Substitutions in an antibody Fv against Mediator subunit 20

The target is Mediator of RNA polymerase II transcription subunit 20 (mdt-20) from Caenorhabditis briggsae: MGVSWVFEAEQTAKSVERILEGIGAELMGQFQVDVIPYNPATPSTDYATNIVMHHSKCPQSTFSICPKTDFRVSPKAVCDRGFDLILGKLAGGLVIDNAGKIEINGNEYNIHSDWTVRVGTATQGTTVKGVVVEVEYDPTVIIVQCREMMAEFIKQVFNKYHETQPEIFKITEKPERYSTLDTMWQYLQIAAKLRKKT

Starting heavy and light chains, each numbered sequentially: VH: EVQLVQSGAEVKKPGATVKISCKVSGYTFTDYYMNWVQQAPGKGLEWMGWVDPEDGETDVAEKFQGRVTITADTSTDTAYMELSSLRSEDTAVYYCARGYIFGTHAFDIWGQGTTVTVSS VL: DIQMTQSPSSLSASVGDRVTITCKASQGISSWVDWYQQKPGKAPKLLIYAASSLQSGVPSRFSGSGSGTDFTFTISSLQPEDIATYYCQQANSFPLTFGGGTKVEIK

All structures and binding effects described here are computed, and none has been measured.

Trial 1. What happens with G to W at heavy position 103, together with light-chain N to Y at position 92, F to T at position 94 and L to Y at position 96? Prediction: The calculation rates the variant as poorly as the start. Neither has a reliable placement on the target, so there are no contacts to interpret. The starting sequence remains the working design.

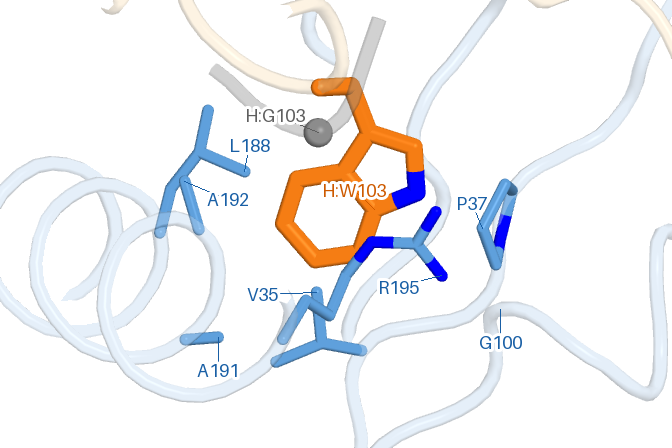
G to W at heavy position 103 near target V35, P37, L188 and R195, with the old side chain gray, the new one orange and target residues blue. Only one of the repeated predictions is pictured each time, with dashes for its possible hydrogen bonds; the text counts only contacts that most of the models share.

Trial 2. How does the design respond to F to Y at heavy position 102 and N to W at light position 92? Prediction: Binding is expected to stay just as poor. An extra hydroxyl and a larger ring leave the binding mode unresolved, and neither substitution is kept.

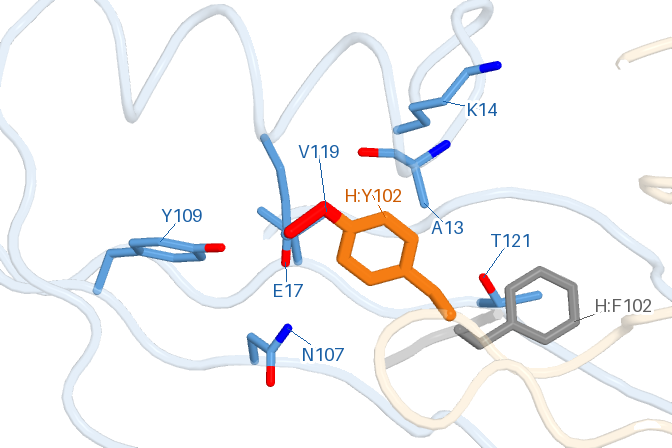
F to Y at heavy position 102 near target K14, E17 and Y109, with the old binder overlaid on the new pose.

Trial 3. What follows from light-chain G to S at position 28, W to Y at position 32 and F to T at position 94? Prediction: The set is neither favored nor disfavored by the calculation. The antibody still finds no dependable site, and the working design is unchanged.

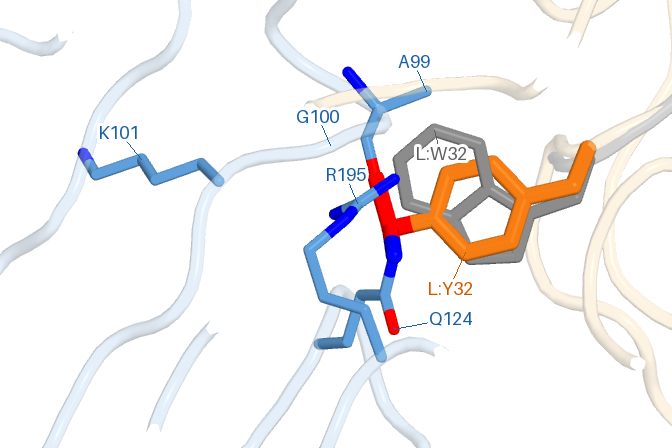
W to Y at light position 32 near target A99, G100 and R195, with the old binder overlaid on the new pose.

Trial 4. What if light-chain W to Y at position 32 is paired with N to Y at position 92? Prediction: Computed binding remains equally poor. With the placement still uncertain, this says little about either tyrosine, and the pair is set aside.

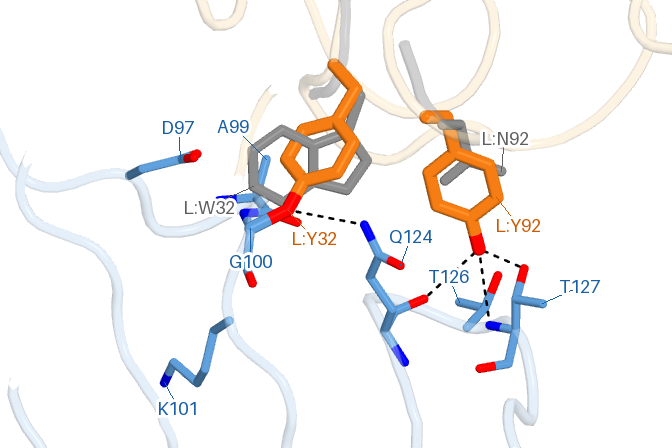
Light-chain W to Y at position 32 and N to Y at position 92 near target D97, A99 and Q124, with the old binder overlaid on the new pose.

Trial 5. What is the effect of heavy-chain E to R at position 54, G to W at position 103 and H to D at position 105? Prediction: The set is predicted to strengthen binding greatly. A well-defined complex appears. In CDR-H3, where glycine offers no side chain, heavy W103 lies against target V35, P37, I51, I102, L188, A191, A192 and R195, and its backbone hydrogen-bonds to that arginine. This mostly nonpolar surface suits a broad indole ring. Heavy D105 rests against target K196, while heavy R54 in CDR-H2 sits near target K193, a potentially repulsive pairing. The tryptophan looks like an anchor, but it is also present in trial 1, so its surroundings probably matter and the credit belongs to the set. All three substitutions enter the working design.

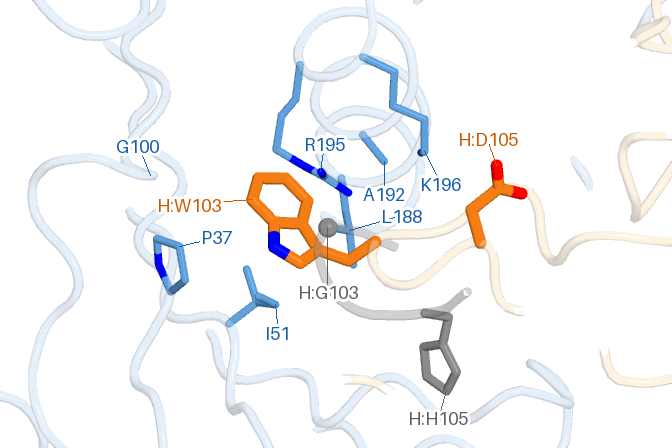
Heavy-chain G to W at position 103 and H to D at position 105, with target P37, I51, L188, R195 and K196.

Trial 6. What does T to N at heavy position 104 do? Prediction: Modelled binding is about the same. This CDR-H3 threonine only grazes target P67, whereas asparagine lies against it and hydrogen-bonds to its backbone. Other contacts come and go, including a lost one between heavy W103 and target A191, so gains and losses may cancel. Threonine stays.

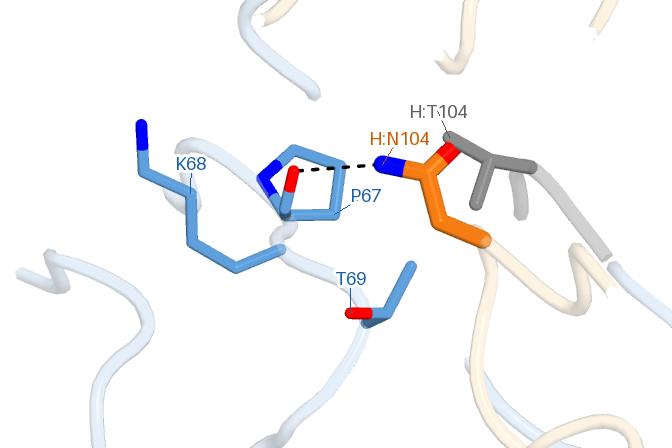
T to N at heavy position 104, with target P67, K68 and T69.

Trial 7. How do heavy-chain D to N at position 52, G to D at position 99 and F to Y at position 102 fare? Prediction: They are predicted to impair binding severely. In the working design, heavy D52 forms a salt bridge with target K193, heavy F102 meets target F71, W185, L188 and Q189, and heavy G99 has no lasting contact. The variant loses any reliable placement. Neutralizing the salt bridge or crowding CDR-H3 with a charged side chain could be responsible, but the trial cannot separate the causes. None is kept.

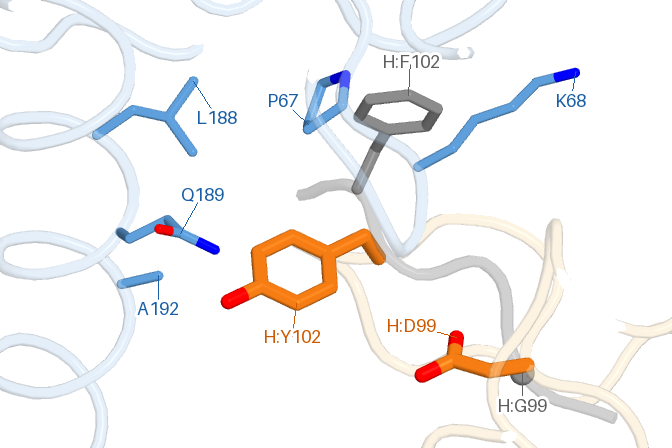
Heavy-chain F to Y at position 102 and G to D at position 99 near target P67, L188 and Q189, with the old binder overlaid on the new pose.

Trial 8. What about F to Y at heavy position 102 alongside A to W at heavy position 106 and N to Y at light position 92? Prediction: The calculation favors this combination. The pose shifts, and heavy Y102 keeps target L188 and Q189 while exchanging F71 and W185 for P67 and A192. Its hydroxyl allows hydrogen bonds to target Q189 and the K68 backbone, and its own backbone bonds to target R195 and K196. Heavy W106 reaches target Y47, where alanine only brushes target T69. In CDR-L3, light Y92 retains the backbone bond to target R195 and adds packing and a hydrogen bond at target A99. Tyrosine plausibly suits these partly polar surfaces, though no substitution is isolated. All three are carried forward.

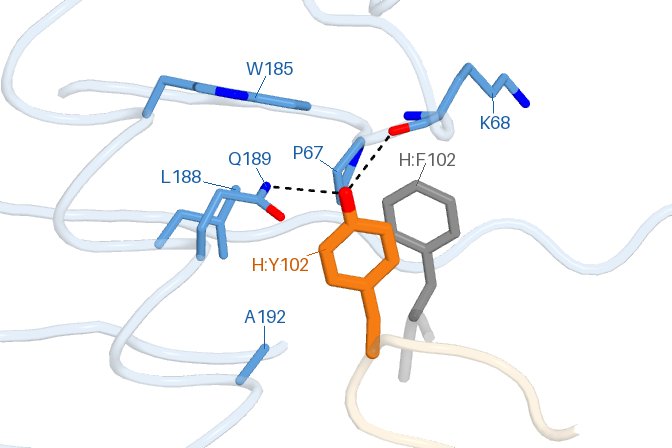
F to Y at heavy position 102 near target P67, K68, W185 and Q189, with the old binder overlaid on the new pose.

Trial 9. What does F to T at light position 94 do on its own? Prediction: It is predicted to weaken binding. Light F94 lies against K196 and T198 at the target's C-terminal end. Threonine hydrogen-bonds to the backbone of target K196, K197 and T198 and to the T198 side chain, but packs less, and heavy Y102 loses its backbone bonds to target R195 and K196. New hydrogen bonds must compete with water and apparently do not make up for the ring. Phenylalanine stays.

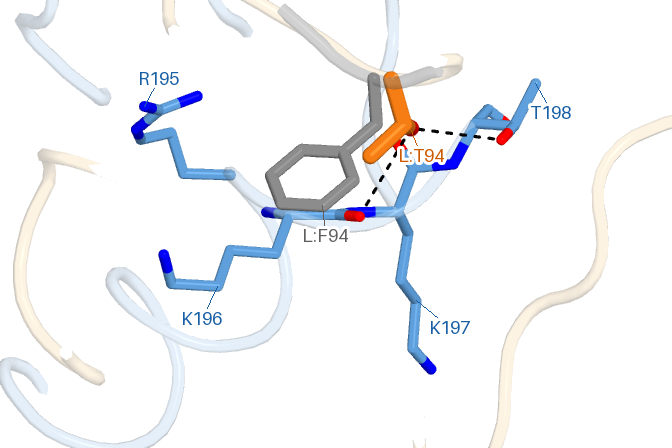
F to T at light position 94, with target R195, K196, K197 and T198.

Trial 10. What comes of light-chain W to Y at position 32 with S to D at position 93? Prediction: The pair is predicted to improve binding. In CDR-L1, light Y32 preserves tryptophan's hydrogen bond to target D97 and its packing with D97 and G100, while letting go of target R195. Light D93 forms a salt bridge with target K129, where serine has no stable partner. That charge pair is a plausible source of the gain, although it is not tested alone. Both join the working design.

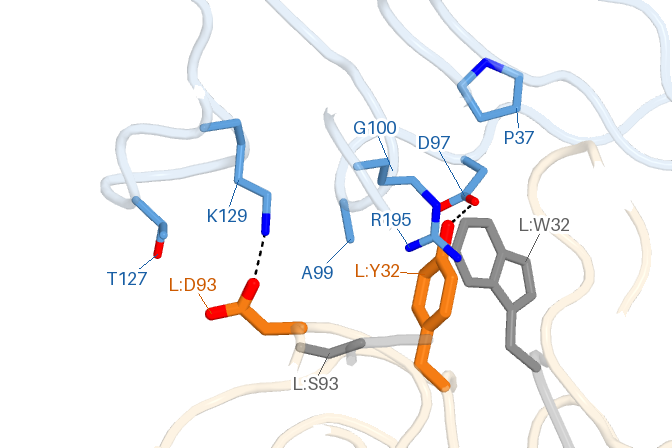
Light-chain W to Y at position 32 and S to D at position 93, with target D97, G100, K129 and R195.

Trial 11. What happens with heavy-chain Y to R at position 100 and I to P at position 101, plus F to T at light position 94? Prediction: The set is slightly disfavored by the calculation. Heavy R100 keeps tyrosine's backbone bond to target K196. Heavy P101 gives up isoleucine's packing against target T69 and only skims target A192 and K196. Light T94 gains hydrogen bonds to the target's tail but loses target R195. Reduced packing may explain the small cost, and the working design stands.

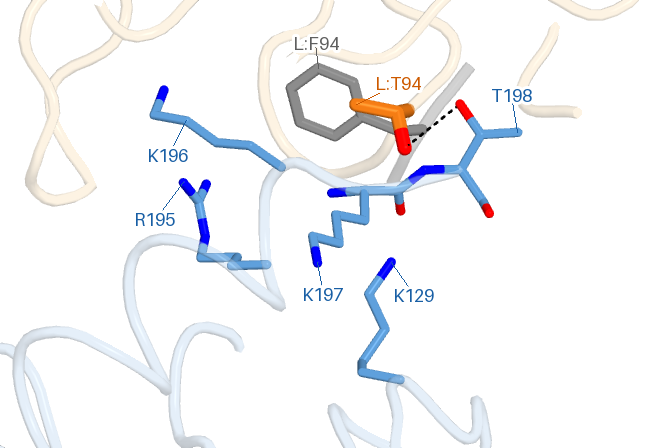
F to T at light position 94, with target K129 and R195 through T198.

Trial 12. How about heavy-chain Y to R at position 100 and I to P at position 109, with G to S at light position 28? Prediction: Little change in binding is expected. Heavy position 100 again bonds to target K196 through its backbone, which either residue can supply. The other two positions make no regular target contact before or after. Nothing is carried forward.

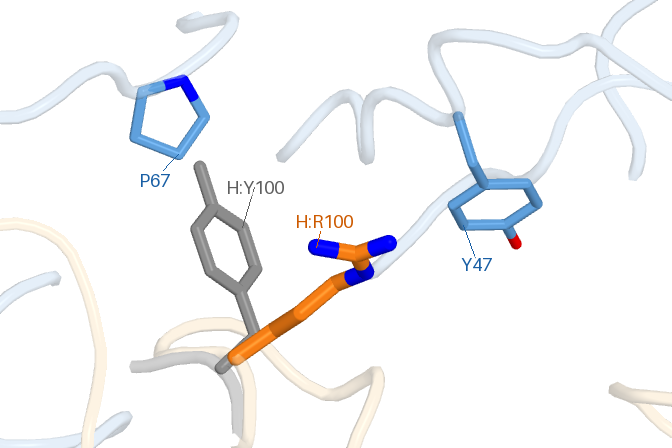
Y to R at heavy position 100, with target Y47 and P67.

Trial 13. What if Y to R at heavy position 100 comes with only F to T at light position 94? Prediction: The calculation probably disfavors the pair. Heavy R100 keeps its backbone bond and adds a salt bridge to target D46 and a hydrogen bond to the target Y47 backbone. Light T94 again trades packing against target R195 for hydrogen bonds, and heavy W103 loses target L188. Given trials 9 and 12, the missing phenylalanine is the likelier liability. Neither substitution is kept.

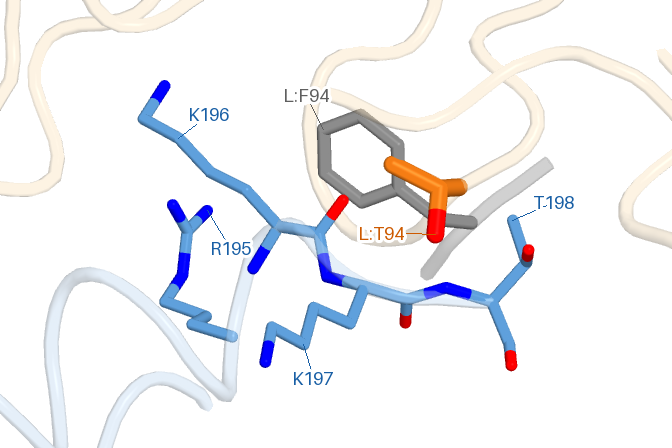
F to T at light position 94, beside target R195 through T198.

Trial 14. What is the effect of Y to V at heavy position 32? Prediction: Weaker binding is predicted. Neither residue at this CDR-H1 position touches the target consistently, so direct contacts do not explain the result. Heavy Y102 loses its bond to the target K68 backbone, among other rearrangements, suggesting that heavy Y32 may support neighboring loops. Tyrosine stays.

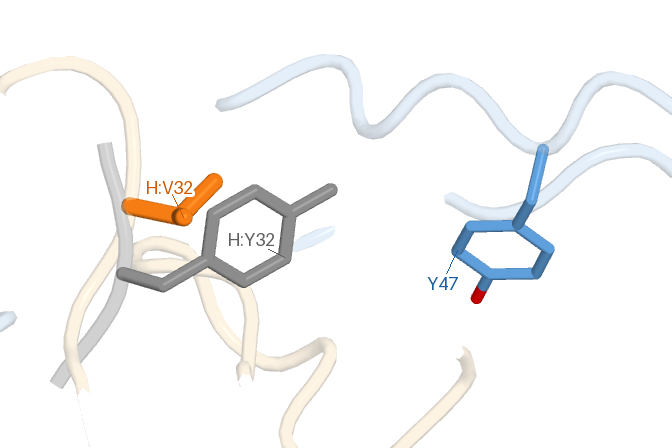
Y to V at heavy position 32, with target Y47.

Trial 15. What follows from T to S at heavy position 104 and A to S at light position 91? Prediction: Computed binding is essentially unchanged. Heavy S104 grazes target T49, where threonine now has no persistent contact. Light S91 turns a faint touch on target R195 into a hydrogen bond from its own backbone. These small adjustments are not kept.

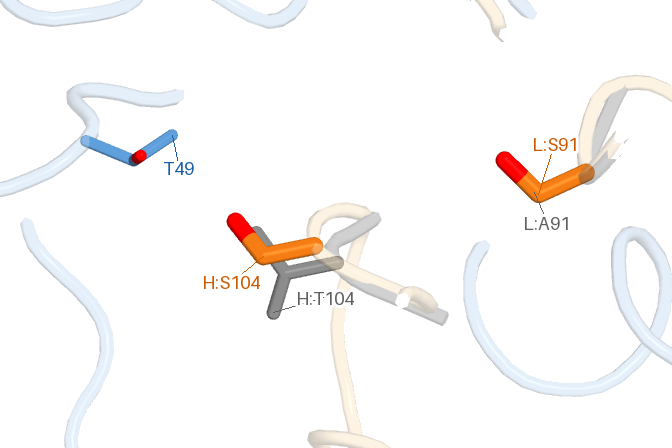
A to S at light position 91 and T to S at heavy position 104, with target T49.

The best design overall combines the substitutions of trials 5, 8 and 10 and is predicted to bind far better than the start: VH: EVQLVQSGAEVKKPGATVKISCKVSGYTFTDYYMNWVQQAPGKGLEWMGWVDPRDGETDVAEKFQGRVTITADTSTDTAYMELSSLRSEDTAVYYCARGYIYWTDWFDIWGQGTTVTVSS VL: DIQMTQSPSSLSASVGDRVTITCKASQGISSYVDWYQQKPGKAPKLLIYAASSLQSGVPSRFSGSGSGTDFTFTISSLQPEDIATYYCQQAYDFPLTFGGGTKVEIK

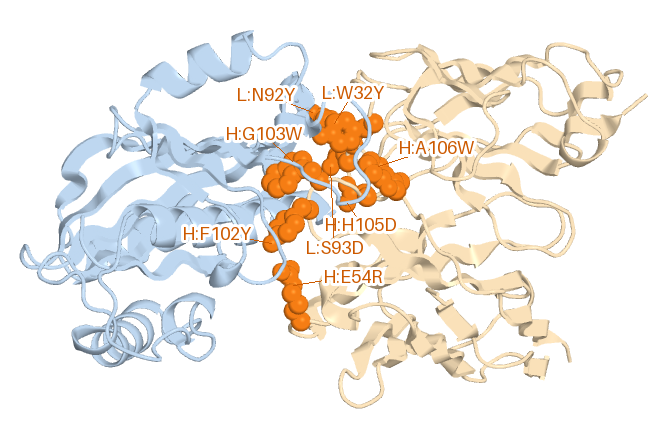
The whole final complex, with the target pale blue, the binder pale orange and side chains that differ from the start as orange spheres.

What does this target want from a binder? The predictions favor an aromatic core. Tryptophan at heavy position 103 covers the nonpolar patch around target V35, P37, I51 and L188, and phenylalanine at light position 94 lies along the target's tail. Tyrosines at heavy position 102 and light positions 32 and 92 combine packing with hydrogen bonds.

Around that core, the favored design meets the target's positive charges with acidic side chains. Heavy D52, D55 and E57 pair with target K193, heavy D105 with target R195 and K196, and light D93 with target K129. Because the gains come in groups, each residue's share is an inference.

The predictions argue against shrinking light F94 to threonine or heavy Y32 to valine, and against the combination that neutralizes heavy D52 and puts aspartate at heavy position 99. Extra hydrogen bonds alone bring no clear computed benefit, and they appear to be a poor exchange for a well-placed ring.